# Varying an antibody against a MerR family regulator

The target is a MerR family transcriptional regulator from Pseudomonadota.

Target sequence: MQIGEIASATGISRDTLRFYEKRGLLSARRGANGYRDYAPEAVGWLRYIRTAQQLGFSLKEIEADLPLLAAPEASAEQLRAALQAKMAEIDQRIAGLTALRGELARRLGEPMAECPLR

Starting antibody Fv, each chain numbered sequentially: VH: EVQLVQSGAEVKKPGESLKISCKGSGYNVNKYYIGWVRQMPGKGLEWMGDIYPGYSYTTYSEKFKVQVTISADKSISTAYLQWSSLKASDTAMYYCARLHSPVVFKFDIYFDYWGQGTLVTVSS VL: DIVMTQTPLSLSVTPGQPASISCRSSQSLVDDDGDTYLHWYLQKPGQSPQLLIYKVSNRASGVPDRFSGSGSGTDFTLKISRVEAEDVGVYYCSQGFQLPYTFGQGTKVEIK

Folding the sequences together gives this model.
């Protein structure tokens, strides 16, 4: 598939696709006129990368998961373990955000005279 | 123990059809391109085209695009090279080979494992 | 199409002596990221081709360190520091830079 077909299928801009290539998260073959030729499987991987980024994962974190999630030889057991580890990371972020929100709510319940205007 | 096992030698007459096979094992066949390479008697190597079996995505050399059909059956990890009407000039050794891909989105463009070859002889 | 030109086309070597094979491409094989898609294959008598060197200088698994590759841009060299009887065959350079992928004519290496 050419870069325009991938962009249309994923909703990811051509500039973002080129950035992923430079980062080593995406690769392509050169076609007859120098066009990039992507494997159709790239669509599924790009959707995963986009979703993980939207959920707050850094590219570094996504890169760490790729050997297991992207590897052609990954077993079902390995894939389940990787997904469970990712869910645990998400749960830690939820817990942290919940704790922060709780602290802000507690401070809002305090009388303003106890707050240091000082 | 990556292996590519090709179908046996063929002796054919001009005008006959032929379909030869390449069965992969020891790896996830549907996640790697399989290429077809021709070697005419006493000659070098020519890339004919390849297929990504998981999506039946094919790419052809322009020289071979109208002469052969490349296909795959992903359920049995097998790629195929097919002629609808053989010519004497199709007499050659045909190899299948796996395109190296250490990560799904990181294609290094070289063939790391090769089948044993299928000799096709087309004569009157 | 990228034309790959090998020299010499035939090489007769005394066992234990070095051998050198040149490969020239009709255009640069370097991509925007600096990777160079020049590879070497060996086809031993009666056998399928096998990967020897990938991306100029990287030895494939199981390839002895007497094999080395070098070069840049359009000019590449395969060297065998000490030719052994098992090294007999036809050596092909190949480009993976651009479709259609192409091979050199081959260099036949024989033992004197």
């Amino acid at each position: 598939m050419q870069i325009g077909e991938i962009a249309s299928a994923t909703g990811i801009s051509r500039d973002t696709l080129r950035f992923y290539e430079k980062r080593g998260l995406l690769s392509a073959r050169r076609g007859a006129n120098g066009y990039r030729d992507y494997a159709p499987e790239a669509v599924g991987w790009l959707r995963y990368i986009r979703t993980a980024q939207q959920l707050g994962f850094s590219l570094k974190e996504i890169e760490a998961d790729l050997p297991l999630l992207a590897a052609p030889e990954a077993s079902a057991e390995q894939l389940r373990a990787a997904l469970q580890a990712k869910m645990a990371e998400i749960d830690q972020r939820i817990a942290g955000l919940t704790a922060l929100r709780g602290e802000l709510a507690r401070r809002l319940g305090e009388p303003m005279a106890e707050c240091p205007l000082r | 123990e990556v292996q590519l096992v090709q179908s046996g030698a063929e002796v054919k007459k001009p005008g006959e059809s032929l379909k030869i096979s390449c069965k992969g094992s020891g790896y996830n066949v549907n996640k790697y391109y399989i290429g077809w390479v021709r070697q005419m008697p006493g000659k070098g190597l020519e890339w004919m085209g390849d297929i990504y079996p998981g999506y039946s995505y094919t790419t052809y050399s322009e020289k071979f695009k109208v002469q052969v059909t490349i296909s795959a059956d992903k359920s049995i990890s097998t790629a195929y090279l097919q002629w609808s009407s053989l010519k004497a000039s199709d007499t050659a050794m045909y190899y299948c080979a796996r395109l190296h891909s250490p990560v799904v989105f990181k294609f290094d463009i070289y063939f790391d494992y090769w089948g044993q070859g299928t000799l096709v002889t087309v004569s009157s | 199409d990228i034309v790959m030109t090998q020299t010499p086309l035939s090489l007769s070597v005394t066992p234990g002596q070095p051998a050198s094979i040149s490969c020239r491409s009709s255009q640069s094989l370097v991509d925007d990221d600096g990777d160079t898609y020049l590879h070497w294959y060996l086809q031993k008598p009666g056998q399928s081709p096998q990967l020897l060197i990938y991306k100029v200088s990287n030895r494939a698994s199981g390839v002895p360190d007497r094999f080395s590759g070098s070069g840049s841009g359009t000019d590449f060299t395969l060297k065998i520091s000490r030719v052994e009887a098992e090294d007999v065959g036809v050596y092909y350079c190949s480009q993976g830079f651009q479709l259609p992928y192409t091979f050199g004519q081959g260099t036949k290496v024989e033992i004197k």

All structures and binding effects here are computed estimates, untested by experiment.

## 1. Heavy positions 27 and 107

What happens when heavy Tyr27Ala/Phe107Pro removes two aromatic rings?

Result: Computed binding goes up, and this variant becomes the reference. Heavy Tyr27 only grazed target Glu73, so alanine sacrifices little. Heavy Pro107 gives up packing and a backbone hydrogen bond with target Ser27. Nearby, heavy Phe105 leaves target Trp45 while heavy Val103 settles against target Glu41. Proline may reshape CDR-H3 favorably, but neither mutation is tested alone.

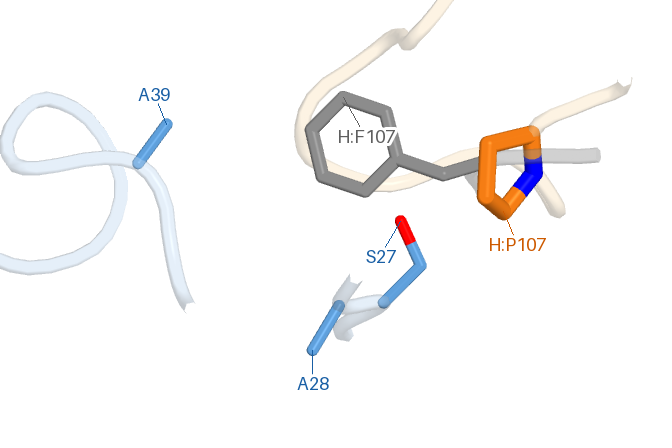
Heavy Phe107Pro, with the old side chain gray, the new one orange, and target Ser27, Ala28 and Ala39 blue. Here and below, any dashes link polar atoms that lie close in one sampled model; a bond that most other predictions lack is treated as absent in the text.

## 2. Heavy positions 33 and 103

How do the more polar side chains of heavy Tyr33Lys/Val103Asn fare?

Result: The pair is predicted to be severely damaging. In the reference, heavy Tyr33 rests against target Arg29 and Ala39, and heavy Val103 against target Glu41 and Ala42. The variant cannot be placed reliably, so lost packing and repulsion between lysine and Arg29 are only plausible causes.

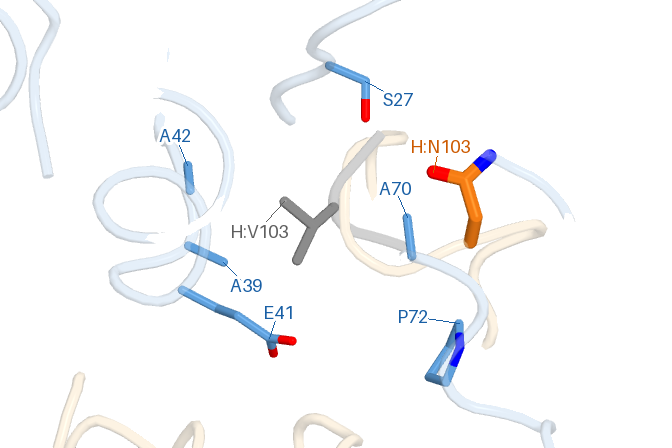
Heavy Val103Asn, laid onto the reference pose near target Ser27, Glu41 and Ala42.

## 3. Heavy positions 33 and 57

What if heavy Tyr33Glu/Tyr57Lys replaces two tyrosines with charges?

Result: The mutations are expected to reduce affinity, and the reference stands. Heavy Glu33 forms a salt bridge with target Arg29, as does heavy Lys57 with target Asp37. However, both rings' packing disappears, along with heavy Tyr57's hydrogen bond to the target Met1 backbone, and the binder shifts. Charge pairing apparently cannot repay those losses.

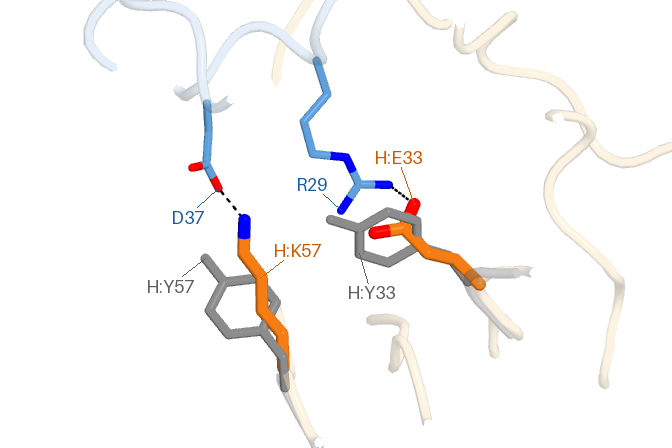
Heavy Tyr33Glu/Tyr57Lys beside target Arg29 and Asp37, with the old binder laid onto the new pose.

## 4. Heavy position 33

What does heavy Tyr33Asp do alone?

Result: Computed binding goes down sharply, so tyrosine stays. No dependable complex emerges. Although aspartate complements the charge of target Arg29, it is probably too small to replace a ring spanning both Arg29 and Ala39.

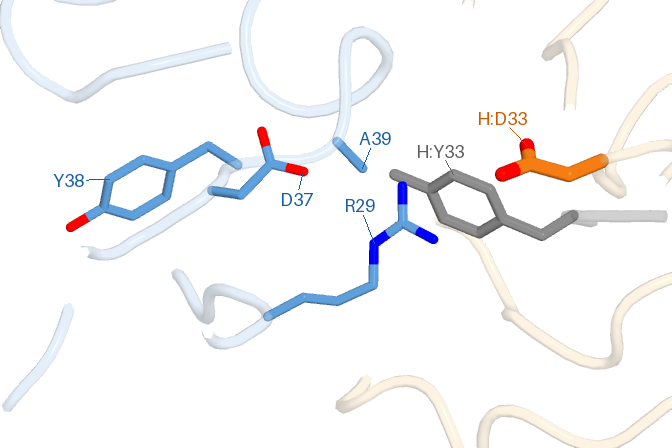
Heavy Tyr33Asp with target Arg29, Asp37, Tyr38 and Ala39.

## 5. Heavy position 103

Does the extra carbon of heavy Val103Leu matter?

Result: The mutation is predicted to be tolerated, with binding about level and the reference unchanged. Valine's packing on target Glu41 and Ala42 and its backbone hydrogen bonds to target Ser27 give way to a glancing contact with target Leu66. These contacts do not explain the even outcome.

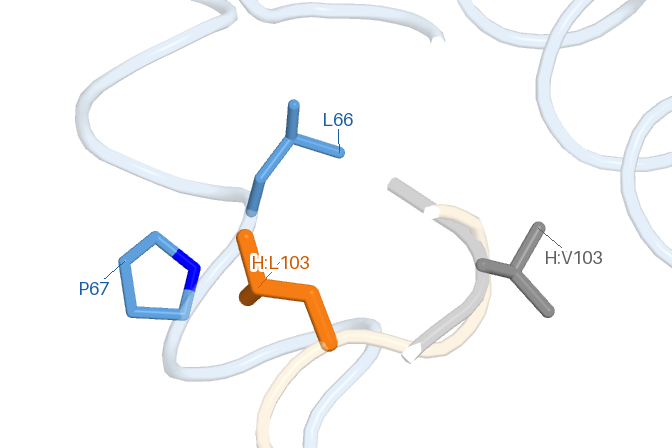
Heavy Val103Leu near target Leu66 and Pro67, with the old binder laid onto the new pose.

## 6. Light positions 31 and 101

How does light Asp31Glu/Tyr101Asp compare with the reference?

Result: It is inferior by the score and is set aside. Both original residues made only faint contact. Now light Glu31 forms salt bridges with target Arg30 and Arg36, and light Asp101 with target Arg29. Losses elsewhere may outweigh these gains: heavy Lys31's salt bridge to target Glu41 breaks, as do hydrogen bonds from heavy Tyr57 and Thr59.

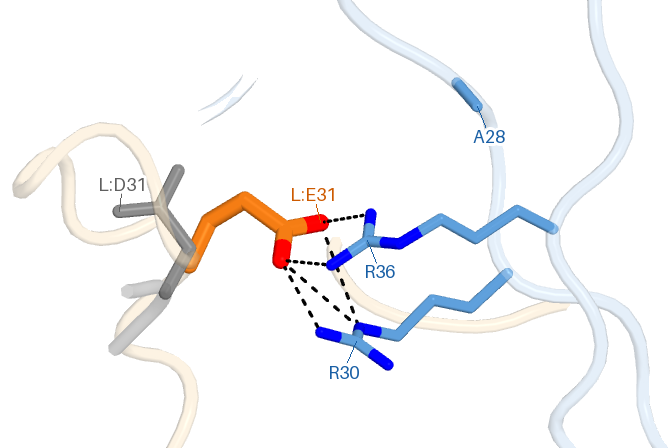
Light Asp31Glu near target Arg30 and Arg36, with the old binder laid onto the new pose.

## 7. Light positions 99 and 101

What follows when light Leu99Gly/Tyr101Val shrinks two side chains?

Result: This is predicted to weaken binding greatly, and the reference holds. Light Leu99 lay against target Arg29 and shared a backbone hydrogen bond with target Arg30, while light Tyr101 only brushed Arg29. The variant has no trustworthy pose, but the smaller residues may leave CDR-L3 poorly supported.

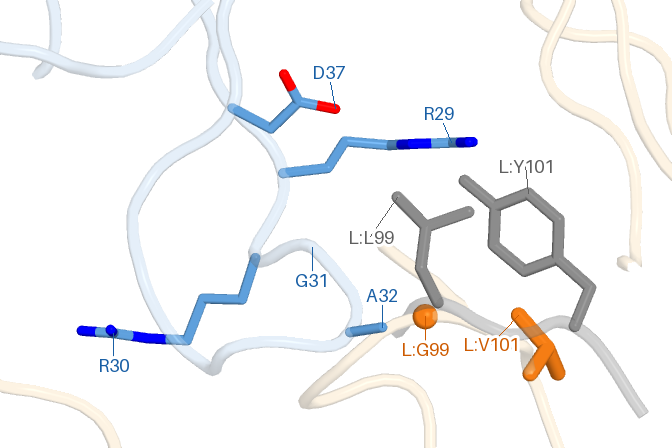
Light Leu99Gly/Tyr101Val with target Arg29, Arg30 and Gly31.

## 8. Heavy positions 57 and 104

Which way does heavy Tyr57Arg/Val104Gln move the prediction?

Result: Computed binding goes down, and neither mutation is kept. Heavy Arg57 forms a salt bridge with target Asp37 but loses tyrosine's contacts with target Met1 and Pro40. Heavy Gln104 retains target Trp45 and Ala70 but loses Leu25 and Leu66, suggesting that an amide suits this hydrophobic patch poorly.

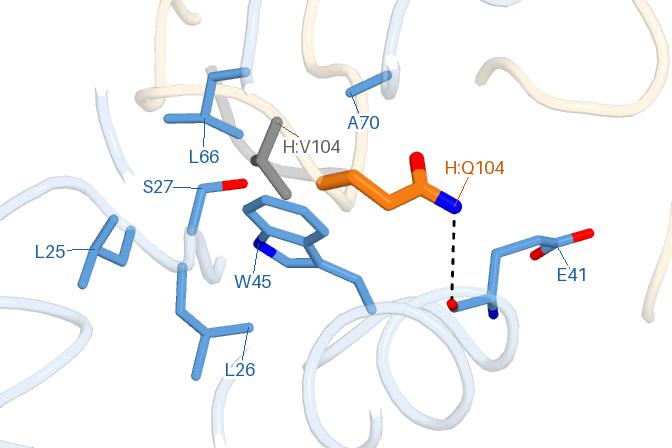
Heavy Val104Gln with target Leu25, Trp45, Leu66 and Ala70.

## 9. Heavy position 109

What comes of adding a ring through heavy Ile109Phe?

Result: The mutation is expected to enhance affinity and joins the reference. Isoleucine scarcely reached target Arg29, whereas phenylalanine lies along target Ser27, Ala28 and Arg29. The binder shifts, and heavy Val104 gains a backbone hydrogen bond with target Ala70. The broader side chain probably fills space that isoleucine left open.

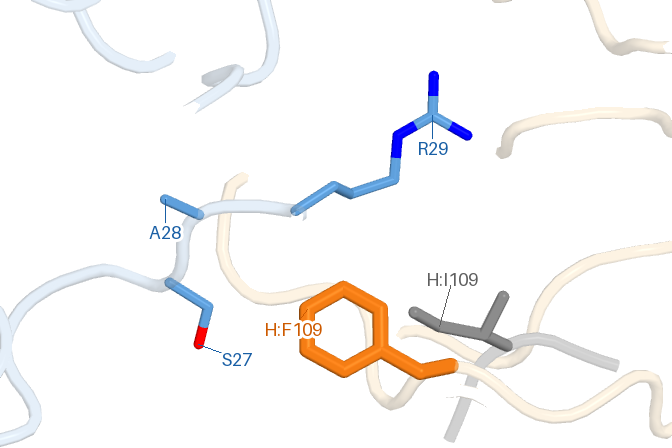
Heavy Ile109Phe with target Ser27, Ala28 and Arg29.

## 10. Heavy positions 31 and 105, light position 31

What should we expect from heavy Lys31Arg/Phe105Pro with light Asp31Glu?

Result: The variant is superior by the score and becomes the reference. Heavy Arg31 preserves the salt bridge to target Glu41, adding packing on target Pro72 and a hydrogen bond to the target Ala70 backbone. Light Glu31, longer than aspartate, again pairs with target Arg30 and Arg36. The pose shifts, and heavy Pro105 surrenders phenylalanine's hydrophobic contacts, including target Trp45 and Leu66. The polar gains may compensate, though no single mutation can be credited.

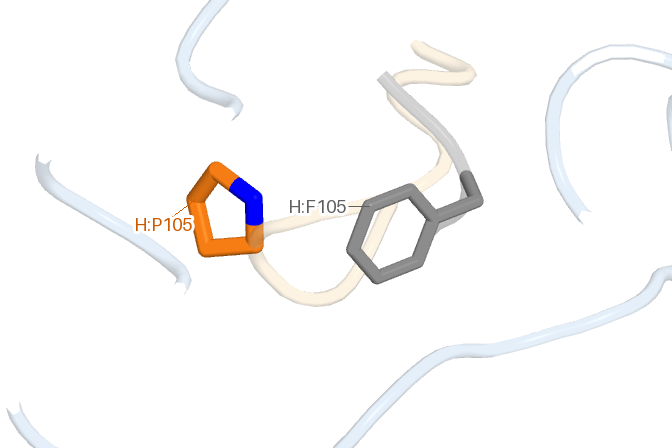
Heavy Phe105Pro, with the old binder laid onto the new pose and no target residue close enough to draw.

## 11. Heavy positions 27 and 52

What if heavy Ala27Tyr/Tyr52Leu restores one tyrosine and removes another?

Result: The exchange is predicted to weaken binding and is dropped. Heavy Tyr27 finds no stable contact. Heavy Tyr52 packed against target Ala39 and Glu41 and hydrogen-bonded to the latter. Leucine lacks the hydroxyl and merely skims target Ala39 and Pro40, which likely explains the decline.

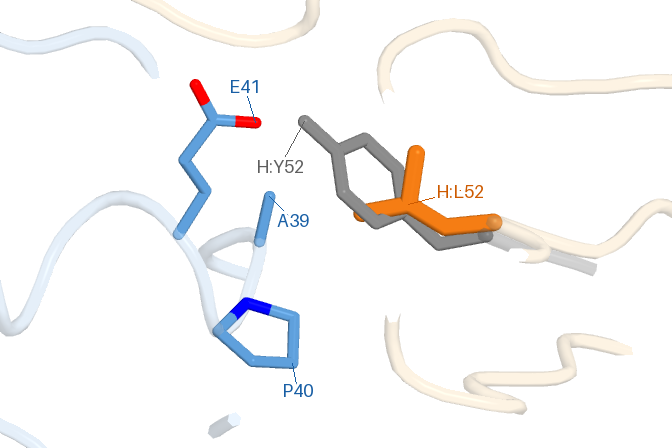
Heavy Tyr52Leu with target Ala39, Pro40 and Glu41.

## 12. Heavy positions 27, 52 and 109

How does the triple mutation heavy Ala27Tyr/Tyr52Leu/Phe109Gly behave?

Result: It is inferior to the reference by the score and is not adopted. Heavy Tyr27 and Leu52 behave as before. Heavy Gly109 loses the ring's contact with target Arg29, and heavy Pro107 moves against that arginine, perhaps partly compensating. Heavy Arg98 also loses its salt bridge to target Glu73.

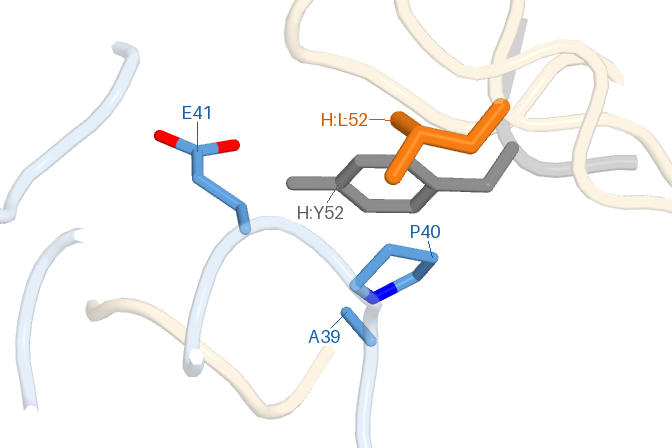
Heavy Tyr52Leu in the triple variant, with target Ala39, Pro40 and Glu41.

## 13. Heavy positions 28 and 33

What happens when heavy Asn28Trp/Tyr33Val enlarges one residue and trims another?

Result: Affinity is expected to fall steeply, so the reference remains. Heavy Asn28 grazed target Pro72, and tryptophan finds no lasting partner. Heavy Val33 loses target Ala39 and hardly reaches Arg29, while heavy Arg31 loses its bonds to target Glu41 and Ala70. The missing tyrosine is again the likeliest cause.

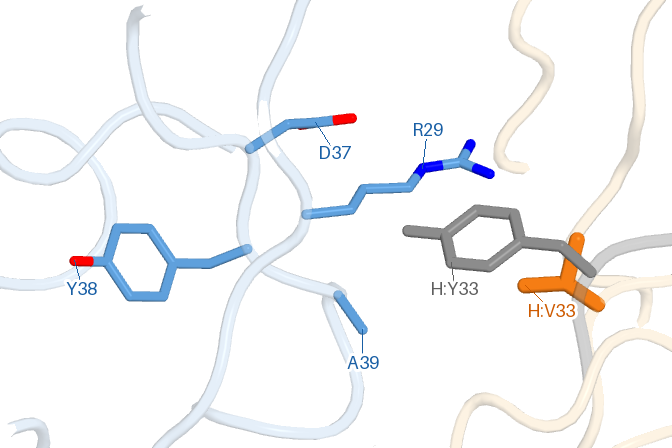
Heavy Tyr33Val with target Arg29, Asp37, Tyr38 and Ala39.

## 14. Light position 97

Does light Phe97Ile make a difference?

Result: Computed binding is essentially unchanged, and the reference keeps phenylalanine. Isoleucine has less contact with target Arg30, but light Glu31 now packs against that arginine, possibly making up the difference.

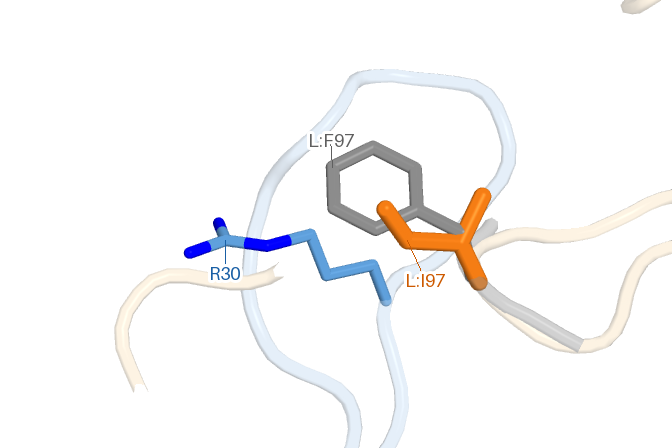
Light Phe97Ile beside target Arg30.

## 15. Heavy positions 57 and 103, light position 99

Where does heavy Tyr57Arg/Val103Tyr with light Leu99Phe lead?

Result: The combination is predicted to be damaging and is not kept. Light Phe99 extends leucine's packing to target Arg30 and Tyr35. As the binder shifts, heavy Tyr103 meets target Leu66, Pro67 and Ala70 instead of Glu41 and Ala42. Heavy Arg57 pairs with target Asp37 but lacks tyrosine's hydrogen bond to target Met1. That loss may contribute, though the mutations' effects cannot be separated.

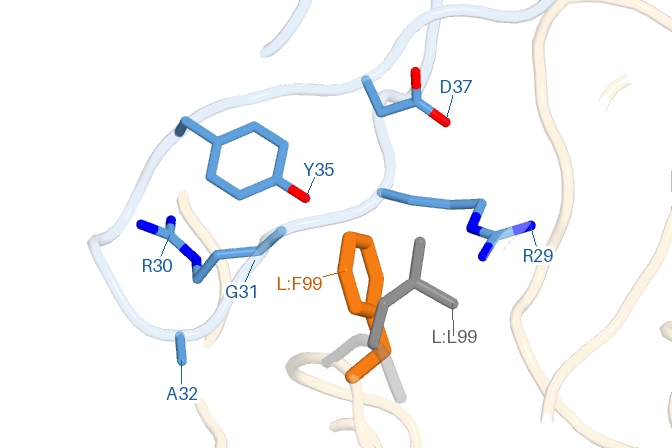
Light Leu99Phe with target Arg29, Arg30, Gly31 and Tyr35.

## What the predictions favor

Variant 10 is the best overall, far superior to the start by the score, with a moderately confident modeled interface. It carries heavy Tyr27Ala/Lys31Arg/Phe105Pro/Phe107Pro/Ile109Phe and light Asp31Glu.

Final sequence: VH: EVQLVQSGAEVKKPGESLKISCKGSGANVNRYYIGWVRQMPGKGLEWMGDIYPGYSYTTYSEKFKVQVTISADKSISTAYLQWSSLKASDTAMYYCARLHSPVVPKPDFYFDYWGQGTLVTVSS VL: DIVMTQTPLSLSVTPGQPASISCRSSQSLVEDDGDTYLHWYLQKPGQSPQLLIYKVSNRASGVPDRFSGSGSGTDFTLKISRVEAEDVGVYYCSQGFQLPYTFGQGTKVEIK

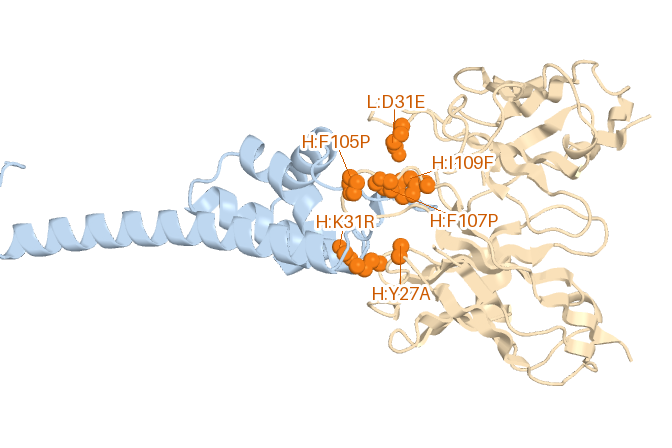
The final complex, with the target pale blue, the binder pale orange and side chains differing from the start as orange spheres.

The predictions favor aromatic packing around target Arg29, from heavy Tyr33 and Phe109, each supported by a single-mutation variant. Heavy Asp50 supplies the countercharge, and light Leu99 adds packing. Along target Asp37 to Glu41, they favor heavy Tyr52 and Tyr57, which combine rings with hydrogen bonds.

Evidence from combined mutations also points to long charged side chains, with heavy Arg31 facing target Glu41 and light Glu31 facing target Arg30 and Arg36, and to hydrophobic heavy Val104 near target Leu66. Heavy position 103 tolerates leucine, and light position 97 isoleucine.

The predictions disfavor shrinking light Leu99 and Tyr101 together or replacing heavy Tyr33, Tyr52 or Tyr57, even for a new salt bridge. Every variant lacking one of those tyrosines has lower computed binding than its reference.